The target was a DUF2251 domain-containing protein from Undibacterium, or possibly one domain of it. Its binding site consisted mostly of loops, with some strand and helix residues, and the binder was a nanobody of 115 residues. All structures and binding outcomes described here were computed, not measured.

Target sequence: MNEPLFLTEYHATSHRNVVVVDEGSSVWCYLTEPNGDNPIADCWLLNTIEAPENLDDFGSSESAPPATRRYVSDAAKRALPSEESIKFLWSKDGESVAVYIGQELLGFIAHNIPRGFSTNLREEGPFGSPLDRELFSMLFM

Starting nanobody: QVQLQESGGGLVQAGGSLRLSCAASGSTISGKMMTWYRQAPGKQREWVATMRSAGSILYASSVEGRFTLSRDNAKNTVYLQMNSLKPEDTAVYYCNLYTGGASYWGQGTQVTVSS

In silico complex, binder last:
Amino acid sequence: MNEPLFLTEYHATSHRNVVVVDEGSSVWCYLTEPNGDNPIADCWLLNTIEAPENLDDFGSSESAPPATRRYVSDAAKRALPSEESIKFLWSKDGESVAVYIGQELLGFIAHNIPRGFSTNLREEGPFGSPLDRELFSMLFM
Amino acid sequence: QVQLQESGGGLVQAGGSLRLSCAASGSTISGKMMTWYRQAPGKQREWVATMRSAGSILYASSVEGRFTLSRDNAKNTVYLQMNSLKPEDTAVYYCNLYTGGASYWGQGTQVTVSS
């Protein structure tokens, strides 16, 4: 039986969880409040379908959409990753988190910055911002 | 049947303020992605602000610091507070709700900022 992708990891210092979820046509990452399950930030990671031109004809019961063609790079579409291939890198204080598939960084959530940063976004939009490598280095090295 | 109704547009002097509303029926808005776009004549539709399903709020750099997106779940309505308006904010503003795998749009509300 296929099980939907739903992977969590807890950070002992911040008491936060990161959650990676298959939303049907896309995979998103969520960061929770301390000591709870309520997400407070999110980051689009990838589409499992070709990026649609718009969302008007998309008819599955999903809570989060795929990113649309204007905003994505060519590498945005991927097969649904296995849980084993997904890796997390936390900032030392556990307030920021980055998501990898294998050795490829897909995106990160930075503390107190409301937008996610994603490798396969080429333009700022409703799905977040393109990857900011300087910010990444400041938070995770 | 999901329907969205924008309101609150109008004519305002540069530096002024307006508050747009988007009232939804046929679906709750709690936990849903809601977005404002705008379109000026002869231009492509431009993203303005998004409230994500997790509650985070994103703004286009052109409006950040001037516009504020908020939600009233009891009234099933999102609001866009627009301050320090500029002539370049002149556009039809459209509200979008993503639910059930589909995107729903209102008819738009005109905002005109005179210099």

Numbering runs sequentially along each chain, without an antibody scheme. In the starting model, the binder's CDR2 faced the target strands bearing Trp28, Tyr30 and Asp42, while CDR3 lay along the target loop from Leu55 to Pro65. Binder Met33 in CDR1, Trp47 in the framework and Thr50 in CDR2 gathered around target Pro126. Each candidate was made by mutating the baseline, the best binder so far, and was compared with it.

In the first candidate, Arg52 to Tyr with Ala54 to Val was predicted to be detrimental to binding. In CDR2, Arg52 had rested against target Trp28, formed a salt bridge with target Asp42 and hydrogen-bonded to the target backbone at Asp42, Pro126 and Phe127. Binder Ala54 had fitted against target Tyr30, Pro39 and Asp42. The candidate could not be placed reliably, so its contacts were unknown. Losing the positive charge opposite Asp42 was a plausible cause, although the bulkier valine may also have mattered.

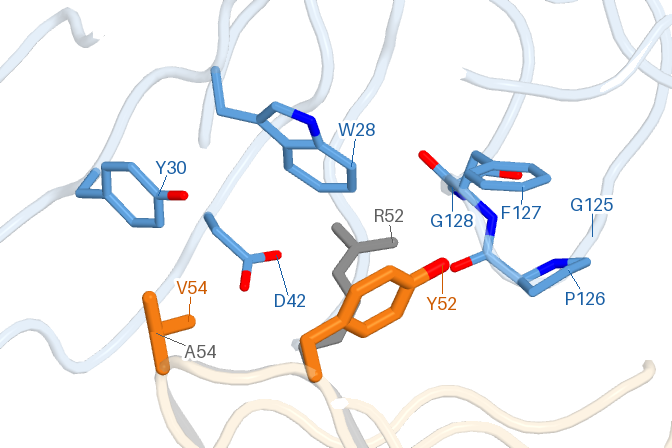
Arg52 to Tyr and Ala54 to Val are laid onto the earlier pose near target Trp28, Tyr30, Asp42 and Pro126, with old side chains gray, new ones orange and target residues blue. In every panel, a dashed line is a polar contact in that particular model; a bond that most other predictions lack is treated as absent in the text.

Tyr98 to Ile with Gly100 to Asn gave a worse predicted binder. In CDR3, Tyr98 had lain against target Leu55, Ala64 and Pro65, and Gly100 had only grazed the target loop from Gly59 to Glu62. Again no trustworthy pose emerged. Isoleucine may have covered that nonpolar patch less well than a broad ring, but the two mutations could not be judged separately.

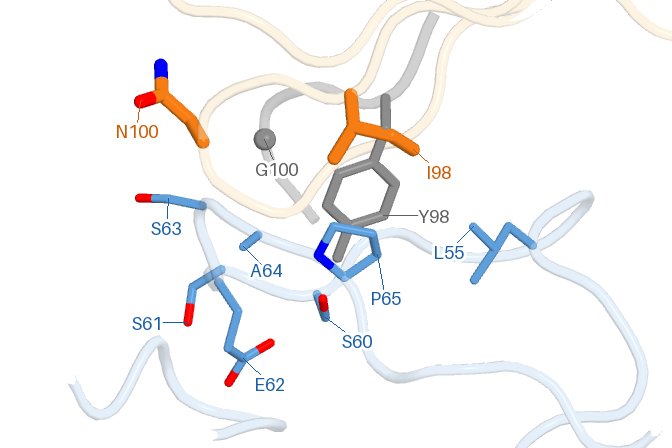
Tyr98 to Ile and Gly100 to Asn are shown with target Leu55 and Ser60 through Pro65.

The Ile29 to Val candidate was expected to bind about as well as the baseline. Neither side chain at this CDR1 position kept a steady contact with the target, so removing a methyl group presumably mattered little. The starting design remained the baseline.

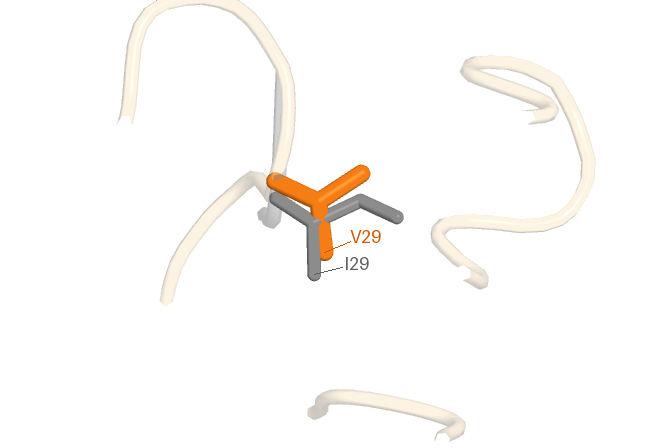
Ile29 to Val is shown with no target residue close enough to draw.

The Ala102 to Ser candidate was modelled as the stronger binder. In CDR3, alanine had only brushed target Leu55, Phe58 and Ser60, whereas serine hydrogen-bonded to the backbone of target Asp56. Loops often leave backbone groups exposed, and a hydroxyl can reach them with little added bulk, which probably explained the gain. Ser102 entered the baseline.

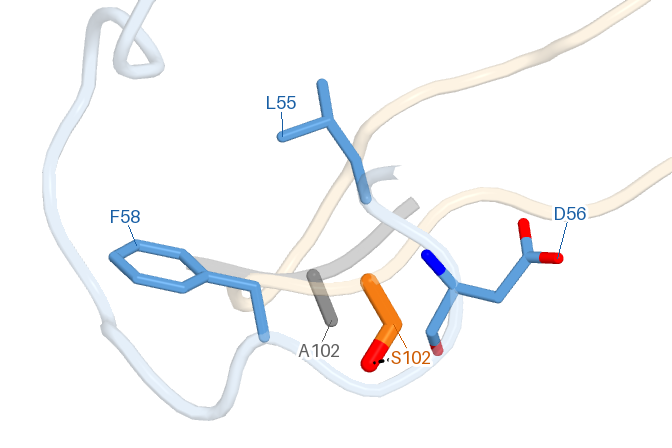
Ala102 to Ser is shown beside target Leu55, Asp56 and Phe58.

For Gly100 to Arg, predicted affinity improved over the baseline. Both the old and the new CDR3 residue made only glancing contact with target Ser60, so the contacts did not explain the result. A positive charge may have suited this acidic target loop, which carried Asp56, Asp57 and Glu62. Arg100 was carried forward.

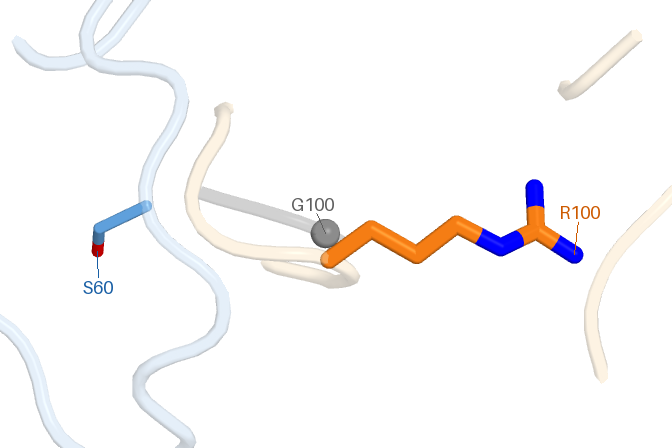
Gly100 to Arg is shown beside target Ser60.

Following Ser56 to Ile and Leu58 to Gly, the nanobody was predicted to bind far more strongly. In CDR2, Ser56 had hydrogen-bonded to target Asp42 and touched target Pro114. Isoleucine instead lay along the target strand across Pro39, Ile40, Ala41 and Asp42. Binder Leu58 had leaned on target Arg115, which glycine hardly reached. Elsewhere, binder Tyr98 gained a hydrogen bond to the backbone of target Ser61, and binder Ala54 lost its contact with target Asp42. Burying a branched hydrocarbon against a largely nonpolar stretch was a reasonable explanation, but removing the leucine may also have helped the binder settle. Both mutations were kept, and neither could be credited alone.

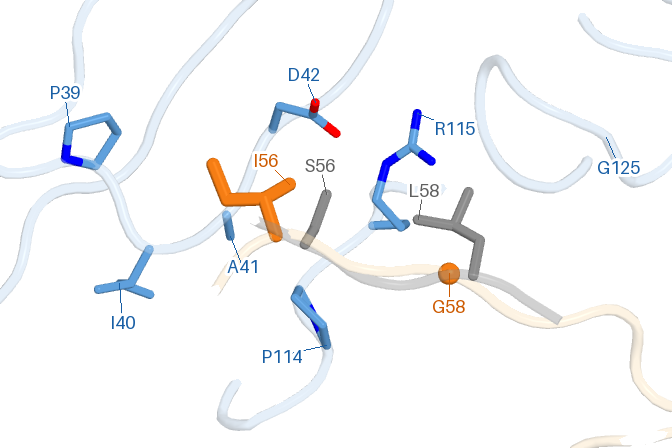
Ser56 to Ile and Leu58 to Gly are shown with target Pro39 through Asp42, Pro114 and Arg115.

Thr28 to Ser was computed to be neutral for binding relative to this new baseline. This CDR1 position had no lasting target contact before or after. The bond from binder Tyr98 to the backbone of target Ser61 disappeared, suggesting that this bond alone counted for little. The mutation was not kept.

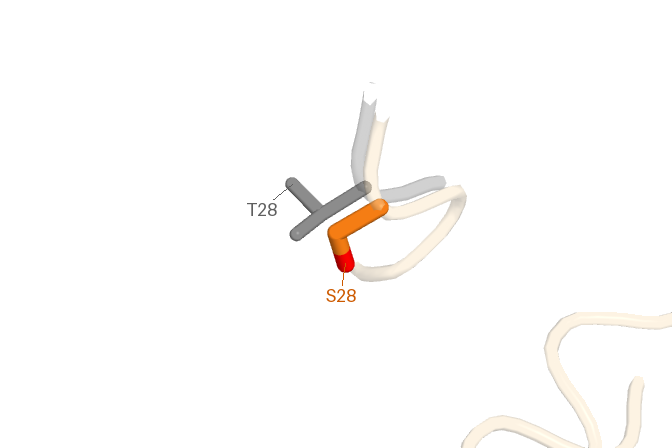
Thr28 to Ser is shown with no target residue within drawing distance.

Ile29 to Val with Lys32 to Gly gave essentially no change in predicted binding. Binder position 29 again made no steady contact, while glycine removed the salt bridge from Lys32, also in CDR1, to target Glu62. Binder Tyr37 gained contact with target Pro126, and binder Tyr98 switched its backbone partner from target Ser61 to Glu62. Either these shifts compensated, or the salt bridge was worth little, as is common where water competes for the charges. The baseline stood.

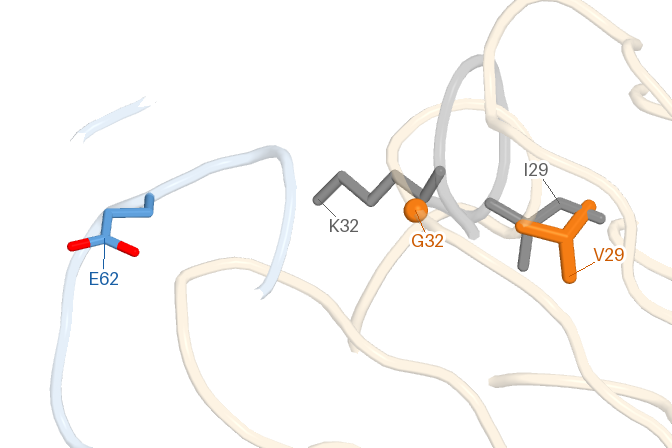
Ile29 to Val and Lys32 to Gly are shown with target Glu62.

The Ser103 to Gly candidate was expected to bind far worse. In CDR3, Ser103 had both nestled against target Leu55 and shared a backbone-to-backbone hydrogen bond with it. Glycine preserved the bond but lost the packing, and binder Tyr98 lost its bond to the backbone of target Ser61. Even a small side chain thus appeared valuable here, perhaps also because glycine made the loop more flexible and costlier to order. Serine stayed.

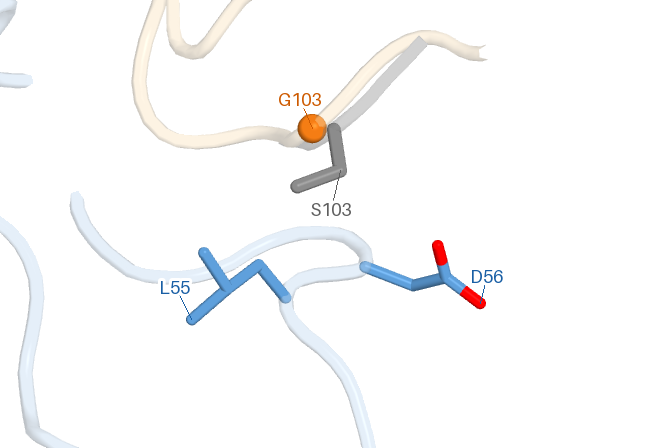
Ser103 to Gly is shown beside target Leu55 and Asp56.

The candidate with Tyr98 to Val and Gly101 to Tyr was modelled as much the weaker binder. Tyr98 had contacted target Leu55 and Pro65 while hydrogen-bonding to target Ser60 and the Ser61 backbone, and valine retained only the Leu55 contact. Binder Gly101 had paired its backbone with that of target Gly59, whereas tyrosine merely skimmed target Asp57 through Gly59. Polar contacts shifted elsewhere, including a salt bridge gained between binder Glu64 and target Arg115, without rescuing the candidate. The smaller residue at 98, the bulkier one at 101, or both probably spoiled the fit of CDR3.

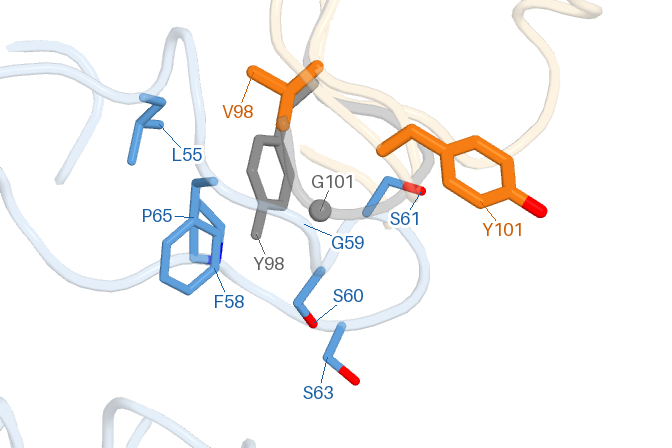
Tyr98 to Val and Gly101 to Tyr are shown with target Leu55, Gly59, Ser60, Ser61 and Pro65.

For Arg52 to Ile with Arg100 to Tyr, predicted affinity declined steeply. In the baseline, Arg52 lay against target Trp28, hydrogen-bonded to Tyr30 and paired with the charge of Asp42, but isoleucine only touched Asp42. Binder Arg100 by now rested on target Glu62 and bonded to it through its own backbone, and tyrosine kept the contact without the bond. Each mutation removed a positive charge beside an acidic target residue, so either could have contributed. Both arginines stayed.

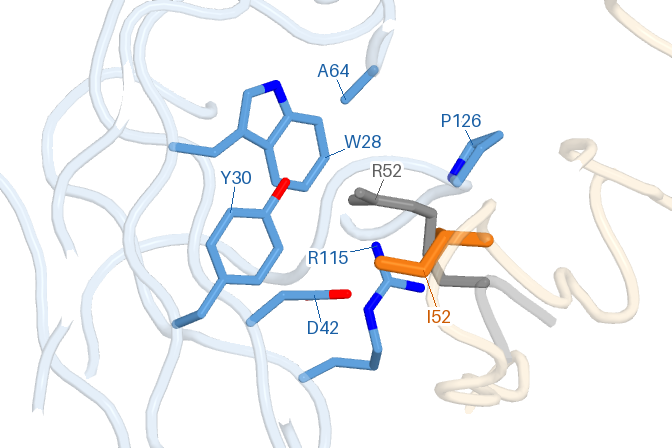
Arg52 to Ile is shown with target Trp28, Tyr30, Asp42 and Pro126.

Following Ile57 to Asp and Tyr59 to Asn, the nanobody was predicted to bind far more weakly. These CDR2 positions made only marginal contacts before and after, the first with target Pro114 and Arg115, the second with target Glu124 and, as asparagine, Arg115 too. Direct contacts therefore explained little. Hydrogen bonds from binder Arg52 to target Tyr30 and from binder Tyr98 to the target Ser61 backbone were lost, so the original residues, which were retained, may have supported the binder's shape.

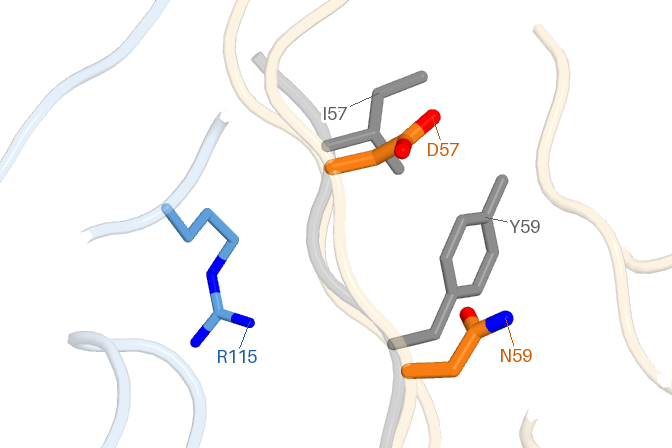
Ile57 to Asp and Tyr59 to Asn are shown with target Arg115.

Ile57 to Thr with Arg100 to Leu was computed to be strongly detrimental. Binder Ile57 had scarcely reached target Pro114 and Arg115, while binder Arg100 had engaged target Glu62. The candidate's pose was too uncertain to interpret. A more polar residue at 57 and an uncharged one at 100 had each accompanied an earlier decline, but neither was tested alone.

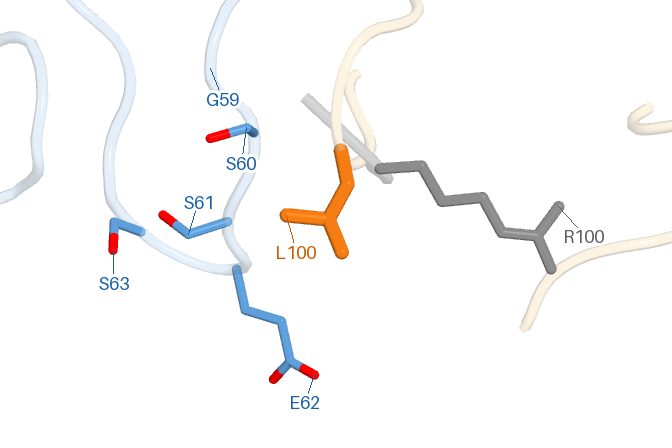
Arg100 to Leu is shown beside target Gly59 through Ser63.

Ser102 to Leu gave a far worse predicted binder. In the current baseline, this CDR3 serine hydrogen-bonded to the backbone of target Gly59. The leucine side chain could offer no such bond and only brushed target Leu55 and Asp56. Binder Arg52 also traded its bond to target Tyr30 for one to the target Pro126 backbone, and binder Tyr37 gained contact with that proline. Since serine had now outperformed both a small and a large nonpolar residue, its hydroxyl was probably the useful feature.

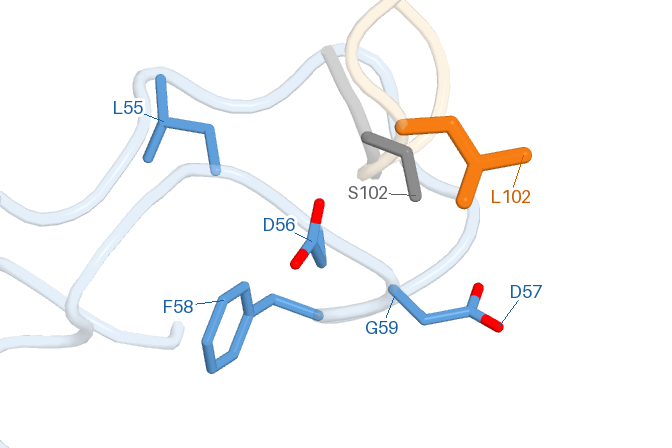
Ser102 to Leu is shown with target Leu55 through Gly59.

The candidate with Tyr98 to Leu and Thr99 to Asn was expected to bind much worse. Leucine still reached target Leu55 and Pro65 but lacked tyrosine's hydrogen bonds to target Ser60 and the Ser61 backbone. Next to it in CDR3, asparagine lost threonine's faint contact with target Glu62. New links from binder Tyr59 and Glu64 to target Arg115 did not compensate. Nonpolar contact alone seemed insufficient at position 98, although Asn99 may have shared the blame.

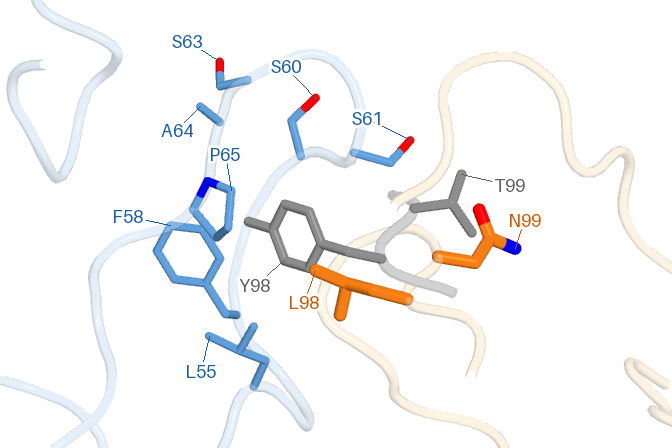
Tyr98 to Leu and Thr99 to Asn are shown with target Leu55, Ser60, Ser61 and Pro65.

The candidate with Thr50 to Asp and Ile56 to Met was modelled as the weaker binder by a wide margin. In CDR2, aspartate gave up threonine's contact with target Pro126 for a salt bridge and a backbone hydrogen bond to target Arg115. Methionine covered the same target strand as isoleucine, and its backbone also bonded to Arg115. Meanwhile, binder Met33 lost target Pro65 and Pro126, and binder Arg52 exchanged its bond to target Tyr30 for contacts with target Arg115 and Pro126. The new polar contacts apparently could not repay the lost packing around the prolines, though neither mutation was isolated.

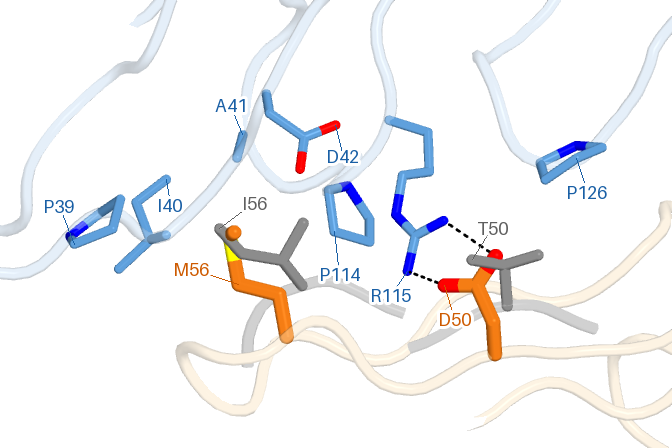
Thr50 to Asp and Ile56 to Met are shown with target Pro39 through Asp42, Arg115 and Pro126.

For Arg52 to Val with Gly58 to Phe, predicted affinity fell far below the baseline. No dependable pose was obtained. Valine could not have reproduced arginine's salt bridge to target Asp42 or its hydrogen bond to target Tyr30, and phenylalanine may have crowded CDR2 where glycine had only just reached target Arg115. Neither mutation was kept.

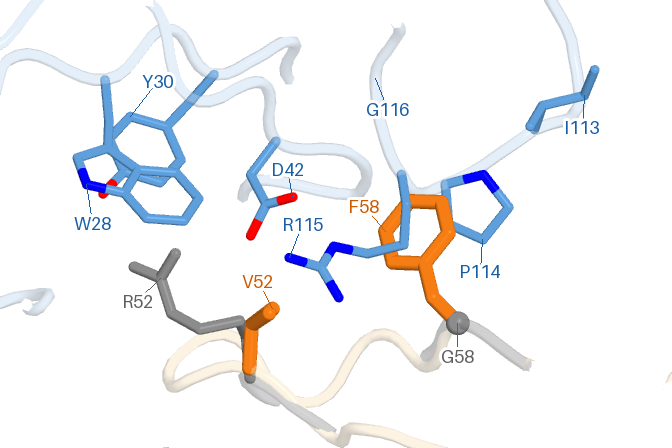
Arg52 to Val and Gly58 to Phe are laid onto the earlier pose near target Trp28, Tyr30, Asp42 and Arg115.

The best design overall carried Ser56 to Ile, Leu58 to Gly, Gly100 to Arg and Ala102 to Ser. It was predicted to bind far better than the starting nanobody, and its interface was modelled with confidence.

Final nanobody: QVQLQESGGGLVQAGGSLRLSCAASGSTISGKMMTWYRQAPGKQREWVATMRSAGIIGYASSVEGRFTLSRDNAKNTVYLQMNSLKPEDTAVYYCNLYTRGSSYWGQGTQVTVSS

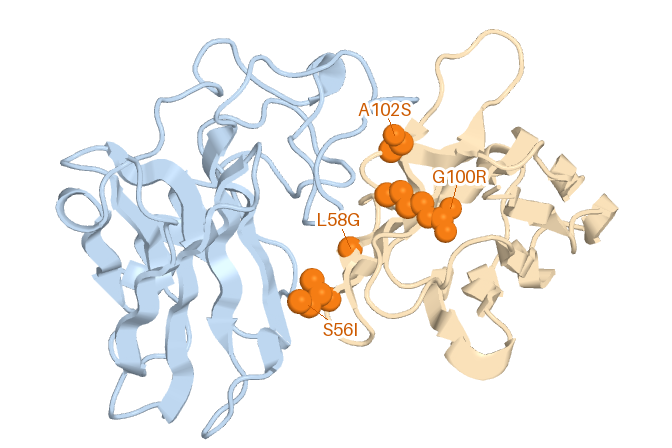
The final complex is shown with the target pale blue, the binder pale orange and the side chains that differ from the start as orange spheres.

Against the target's strands, the predictions favored arginine at binder position 52, meeting target Trp28, Tyr30 and Asp42, together with the pairing of a hydrophobic Ile56 and a minimal Gly58. Against the acidic target loop, they favored a CDR3 with tyrosine at 98 for both packing and hydrogen bonding, arginine at 100, glycine at 101 and small polar serines at 102 and 103. Binder Met33, Trp47 and Thr50 supplied uncharged packing around target Pro126. The evidence was most direct at binder positions 100, 102 and 103, where single mutations changed the outcome.

The predictions tolerated the mutations tried at binder positions 28, 29 and 32. They disfavored leucine at 102 and glycine at 103, as well as candidates that replaced Arg52, Tyr98 or Arg100, put aromatic bulk at 58 or 101, introduced small polar residues at 57 and 59, or combined an acid at 50 with methionine at 56. In these models, the target rewarded close nonpolar packing, positive charge near its acidic residues and hydrogen bonds to its loop backbone.